Designing a minibinder against the bacterial chaperone Skp

Target, Skp: MKKVVNSALLILSMLAVPFAANAADKIVVVDMQKVFEQLPQRETVAQAINAEFGDRIAEVQKMQDDLRADMEKQQRDAALMNDKQKTDLARQIEGAQADLQLKGKALDEDLRRRQGEEQNKLLMQVQQAINALAEKEQYDLIIQRGAVVFASEKTDISDKVVEALSKGK

Starting binder: MVTIDGNTLTVEYEDETYEFDLSDPDSFDFKDEFEEYPELVRILIRIFFIKHFFENGEFPPPKILAFLEEEDDD

Co-folded model of the target and the binder:
């Protein structure tokens, strides 16, 4: 009877020590701006966007250059042109401005949509890496560094997040 | 009209020339500096902004991304 009671007390004491050791919360910070700035996936995304839109961007750039040349001709040659020449150039400039507006707006909308899609994919990849790292390291709370007044460098896991993303995607 | 040469974006508008240093985007307030431009000029700025970063193998920094994602609803 006495030895059984003593064994139960020892087991309870041993359990209390491990529970006390495991009760500490692991709170870390991440600087999402730093993570995004150091992502190795940035170059792959940049190359894909340039391949997809490069020709349309070059077209818009040429349209702007041609419009600028016409506007400079209008300013430079005003005293040398008759009324028909002035009218024809003014209509050409107006038409070029309308065309540039149309194509520029369409390109801008397509670029912003495509960039937003890639940003969302990168955000998902970062979140997945953070979740995996939190499970592995048993982090209880992760806070954006910009939301805190102070965090020591050893609580900052931004470099670990970048390293995890470098190995996976 | 809008051009990029290296890290300098140049905007020519109303016989004035403005230069922006793209290597230090924190040095200027994109909203105040770009809000006064006509829609076409703002469109060209956004297009060449994106072109600059992607040609250099860079994704736009978060501050620039936030600016680029704002719509100019007039």
């Amino acid at each position: 009877m006495k030895k059984v009671v003593n064994s139960a007390l020892l087991i309870l004491s041993m359990l209390a020590v491990p529970f006390a050791a495991n009760a500490a919360d692991k709170i870390v910070v991440v600087d999402m701006q730093k993570v995004f700035e150091q992502l190795p996936q940035r170059e792959t995304v940049a190359q894909a966007i340039n391949a997809e839109f490069g020709d349309r961007i070059a077209e818009v750039q040429k349209m702007q250059d041609d419009l600028r040349a016409d506007m400079e001709k209008q300013q430079r040659d005003a005293a040398l042109m008759n009324d028909k020449q002035k009218t024809d150039l003014a209509r050409q400039i107006e038409g070029a401005q309308a065309d540039l507006q149309l194509k520029g707006k369409a390109l801008d909308e397509d670029l912003r949509r495509r960039q937003g899609e890639e940003q969302n994919k990168l955000l998902m990849q970062v979140q997945q890496a953070i979740n995996a790292l939190a499970e592995k390291e048993q982090y209880d709370l992760i806070i954006q560094r910009g939301a805190v007044v102070f965090a020591s460098e050893k609580t900052d896991i931004s470099d670990k997040v970048v390293e995890a993303l470098s190995k996976g995607k | 009209m809008v051009t990029i040469d290296g890290n300098t974006l140049t905007v020519e508008y109303e016989d004035e020339t403005y230069e922006f240093d793209l290597s230090d985007p924190d040095s200027f307030d994109f909203k105040d500096e770009f809000e006064e431009y006509p829609e076409l000029v703002r469109i060209l700025i956004r297009i060449f902004f994106i072109k600059h970063f992607f040609e250099n193998g860079e994704f736009p920094p978060p501050k620039i991304l936030a600016f680029l994602e704002e719509e100019d609803d007039d």

The site lies on Skp's helices. The binder's second helix rests against target I49, I57, L100, L107 and L111, hydrophobic residues bordered by polar Q61, Q64, D108 and R112. The following loop reaches toward target V45 and L122. All structures and binding effects here are computed, and none is measured. Below, substituted residues belong to the binder, and the partners they touch belong to Skp.

The first design is D5->N/F48->Y/L65->Q. D5 has no steady contact, F48 rests on Q61, and L65 on Q119. The predicted effect is positive, making this the running best. Y48 keeps Q61 and hydrogen-bonds to Q64, while Q65 hydrogen-bonds to Q115. Polar groups probably suit these glutamines, though neither substitution is tested alone.

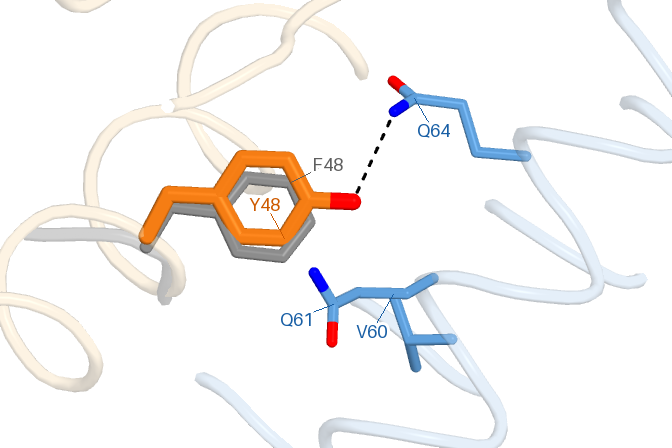
F48->Y beside target V60, Q61 and Q64, with the old side chain gray, the new one orange and target residues blue. Only one of the repeated predictions is pictured each time, with dashes for its possible hydrogen bonds; the text goes by what most predictions agree on, which may be fewer bonds.

Next comes I47->T/F54->K/E55->D. I47 nestles among I57, G104, L107, D108 and L111, F54 touches A46, I49 and Q115, and E55 grazes N50. This is predicted to impair binding greatly. The model cannot place the binder reliably, so new contacts are unknown, but making two interface hydrophobes polar is a plausible cause.

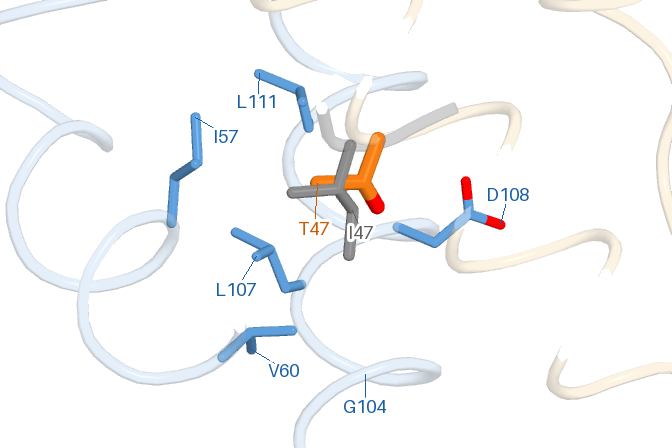
I47->T among target I57, V60, G104, L107, D108 and L111.

In F49->L/E58->L/F59->M, F49 has no steady partner, E58 brushes A46, and F59 lies against R42 and V45. The design is more likely to bind, by the model, and becomes the running best, retaining the first design's substitutions. L58 meets V45, E118 and L122, and M59 meets F36, Q119, L122 and L123. Their backbones hydrogen-bond to Q119 and Q33, respectively. The loop appears to cover this largely hydrophobic patch more fully, and binder F54 also gains V45 and R114.

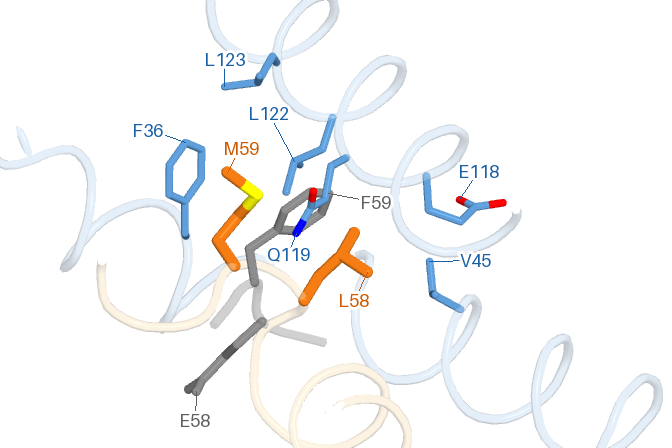
F59->M and E58->L near target F36, V45, E118, Q119, L122 and L123, with the old binder overlaid on the new pose.

I50->P/F54->M/D72->P replaces I50, which touches L111, R112 and Q115, and F54, now against V45, I49, R114, Q115 and E118. D72 has no steady contact. The predicted effect is negative. Both prolines only graze the target, and M54 reaches just A46 and I49. Proline at 50 may also distort the helix.

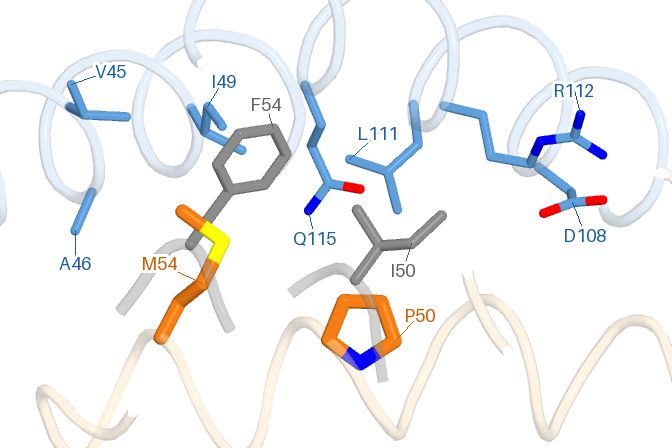
F54->M and I50->P near target A46, I49, L111, R112 and Q115.

E39->T/F54->Q/L68->Q changes the same phenylalanine along with E39, hydrogen-bonded to Q101, and L68, whose backbone bonds to R112. By the model, this design is less likely to bind. Q68 keeps the backbone bond, but T39 and Q54 make only glancing contact. Glutamine seems a poor replacement for a broad nonpolar ring.

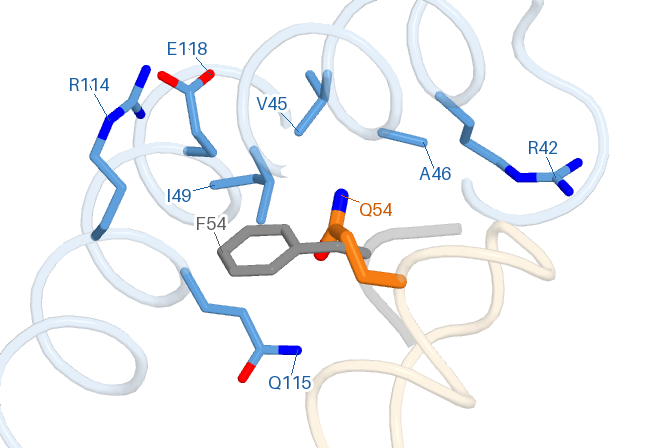
F54->Q near target V45, A46, I49 and Q115.

K51->W/F54->W/Q65->H enlarges the ring at 54 and replaces K51, which rests on I57, and Q65, now hydrogen-bonded to Q119. It is predicted to impair binding. W51 spreads across I49, N50, F53, G54 and I57, and H65 keeps its bond, but W54 loses V45 and E118, and the binder loop loses L122 and L123. The added bulk may shift the binder.

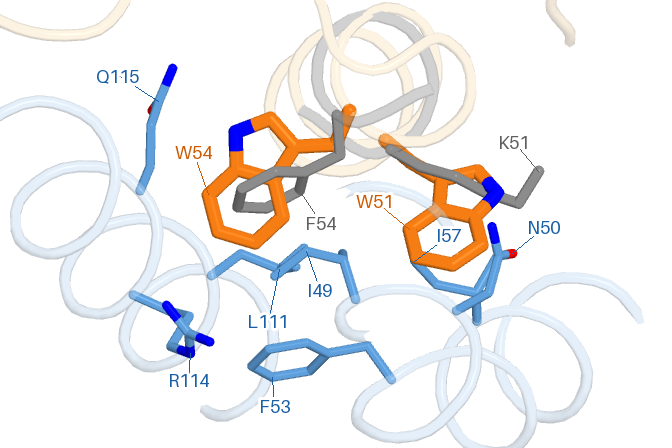
F54->W and K51->W near target I49, N50, F53, I57, R114 and Q115.

In D24->E/L68->F/E71->D, D24 has no steady partner, L68 has its backbone bond to R112, and E71 grazes that arginine. Predicted binding is essentially unchanged, and the running best stands. F68 keeps the bond and adds Q115, and binder E39 gains a salt bridge to K105, while binder F54 loses R114 and L58 loses Q119 and L122. Gains and losses may cancel.

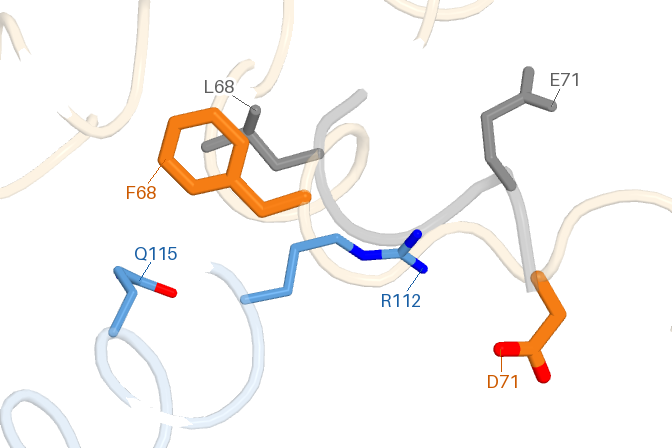
L68->F and E71->D beside target R112 and Q115.

Y48->A/E55->D/E69->L replaces the tyrosine engaging Q61 and Q64, plus glutamates that brush A46 and R112. Here the predicted effect is negative. D55 hydrogen-bonds to N50 and L69 meets Q115, but A48 has no steady contact, and binder I47 loses D108 and L111. Alanine is probably too short to support this stretch of helix against Skp.

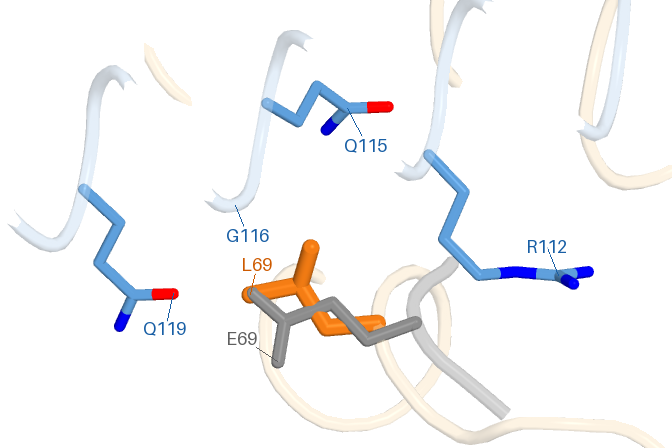
E69->L near target R112, Q115, G116 and Q119, with the old binder overlaid on the new pose.

V2->I/Y48->V/F54->I alters V2, whose backbone bonds to Q64, and the rings that rest on Q61 and around I49. The model makes binding less likely. I2 only skims Q64, V48 has no steady partner, and I54 touches just A46 and I49. These shorter, branched side chains apparently lack the rings' reach.

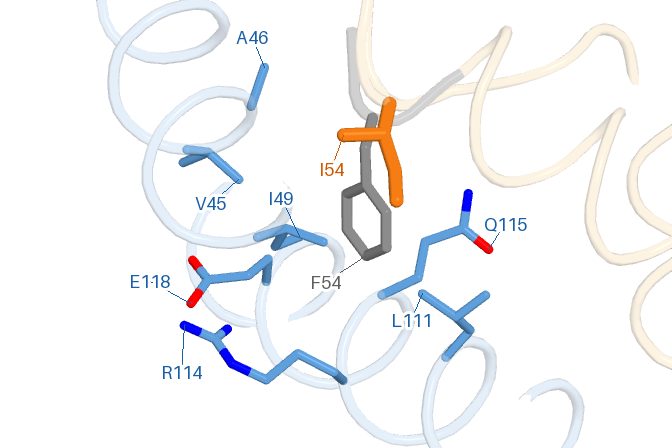
F54->I near target V45, A46, I49, R114, Q115 and E118.

E39->L/I47->L/F54->L puts leucine at 54, at E39, bonded to Q101, and at I47, lying against G104, L107, D108 and L111. This is predicted to impair binding. L39 touches Q101 without a hydrogen bond, L47 trades G104 and L111 for V60, and L54 trades V45, R114 and E118 for L111. Shape seems to matter beyond hydrophobicity.

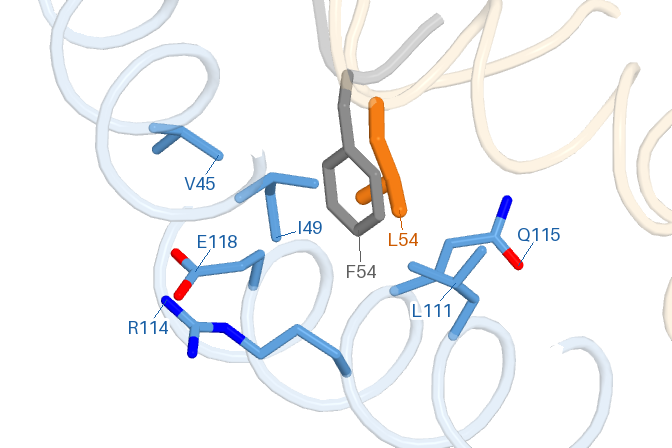
F54->L among target V45, I49, L111, R114, Q115 and E118.

In V41->I/H52->Y/F54->L, only F54 steadily touches Skp, spanning from V45 to E118. The predicted effect is negative. I41 and Y52 gain no steady contact, and L54 retains only I49 and Q115. This is the clearest suggestion that the ring matters, although the other substitutions could affect the binder's fold.

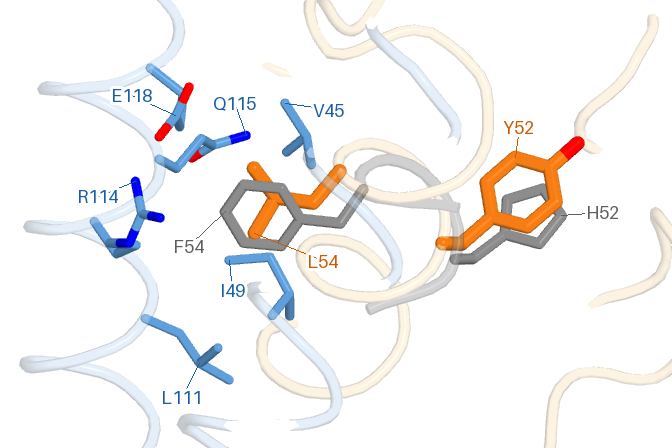
F54->L and H52->Y, with target V45, I49, R114, Q115 and E118.

K51->A/L68->S/E71->R changes K51, on I57, along with L68 and E71, which bond to and graze R112, respectively. The design is less likely to bind, by the model. A51 still touches I57, but S68 loses the backbone bond and R71 finds no steady partner. Repulsion between binder R71 and target R112 may contribute.

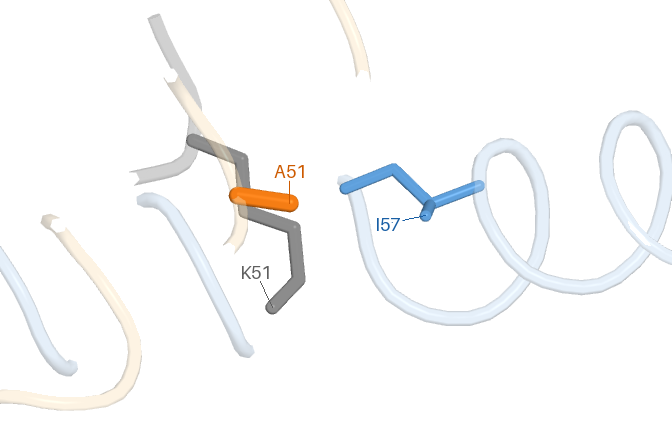
K51->A beside target I57.

In R46->P/P62->A/Q65->R, R46 forms a salt bridge with D108 while sitting near R112, P62 has no steady contact, and Q65 bonds to Q119. The combination is predicted to impair binding. P46 touches R112, while A62 and R65 merely brush Q33 and Q119. The lost polar bonds and a proline inside the helix are all plausible costs.

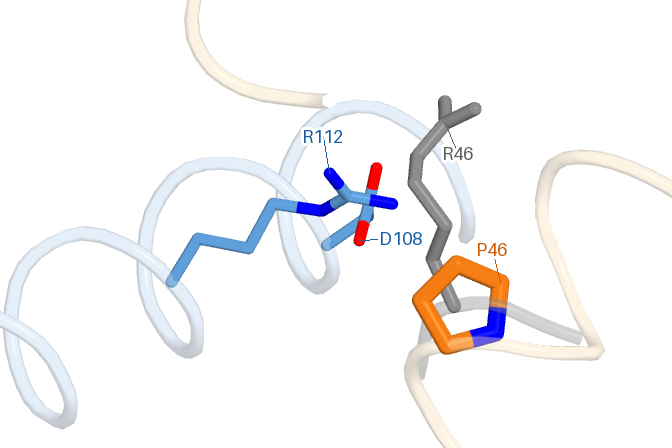
R46->P beside target D108 and R112.

R46->E/F54->Y/L58->T reverses the charge facing D108, adds a hydroxyl to the ring on I49, and replaces the leucine on V45, E118 and L122. Its predicted effect is negative. E46 forms a salt bridge with R112 but sits near negatively charged D108, Y54 touches A46, I49 and Q115, and T58 only grazes R42. The new salt bridge probably cannot repay the lost packing.

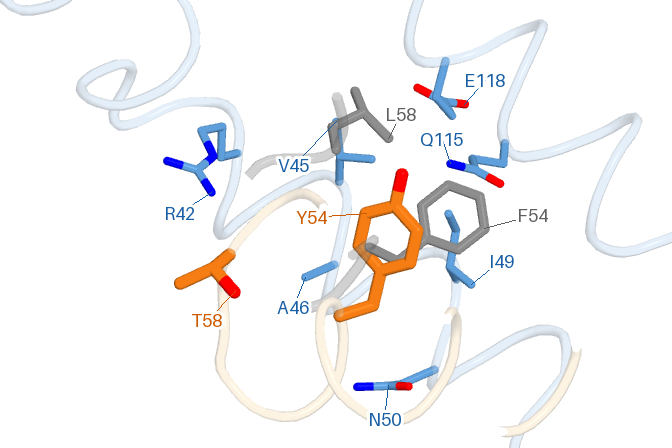
F54->Y and L58->T near target R42, V45, A46, I49, Q115 and E118.

L40->F/L58->M/E71->P changes that loop leucine, plus L40, on L100 and Q101, and E71, at the edge of R112. Binding becomes less likely, by the model. F40 adds L67 and Q97 and P71 still skims R112, but M58 moves to E37. Leaving the hydrophobic patch may outweigh the added contacts.

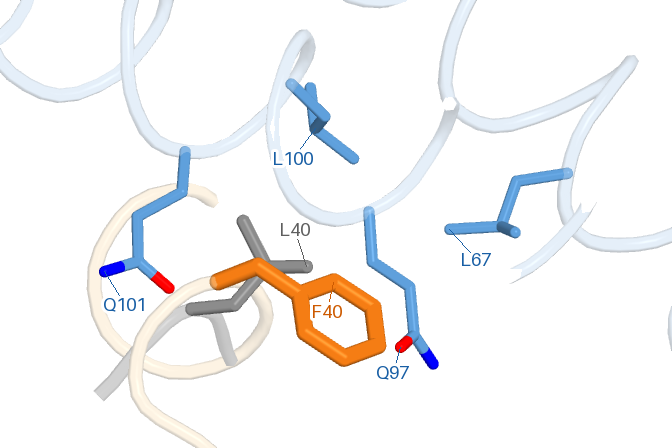
L40->F among target L67, Q97, L100 and Q101.

In E39->N/G57->V/L68->Y, E39 bonds to Q101, G57 brushes F36 and R42, and the L68 backbone bonds to R112. The predicted effect is negative. Y68 keeps its bond and adds Q115, N39 loses its hydrogen bond, and V57 only grazes R42. Asparagine may be too short, and valine may restrict the loop, but the contacts do not settle the cause.

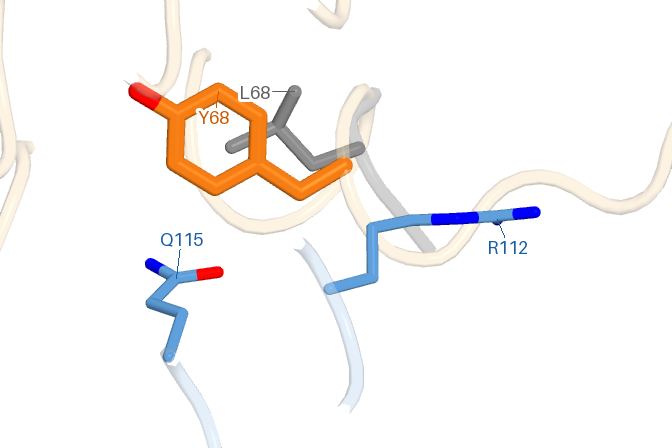
L68->Y beside target R112 and Q115.

The overall best is the third design, carrying D5->N/F48->Y/F49->L/E58->L/F59->M/L65->Q. By the model, it is far more likely to bind than the start, and its interface is predicted with confidence.

Final binder: MVTINGNTLTVEYEDETYEFDLSDPDSFDFKDEFEEYPELVRILIRIYLIKHFFENGLMPPPKIQAFLEEEDDD

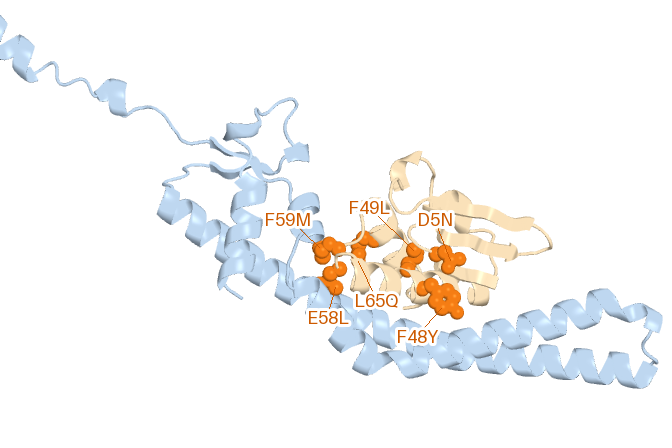
The final complex, with Skp pale blue, the binder pale orange and side chains that differ from the start as orange spheres.

The predictions favor a binder helix with a closely fitted hydrophobic face: isoleucines at 47 and 50 against target L111, and phenylalanine at 54 spanning target V45, I49 and E118. Every design replacing F54 fares worse in the model, though none changes it alone. In the binder loop, the predictions favor leucine at 58 and methionine at 59, covering target F36, V45, L122 and L123.

Around this core they favor polar partners: binder Y48 for target Q64, E39 for Q101, R46 for D108 and Q65 for Q119, with the backbone at 68 bonded to R112. They argue against prolines in the interface helix, small side chains at 48, polar replacements in the core, and extra bulk that gains contacts locally while the loop loses its own.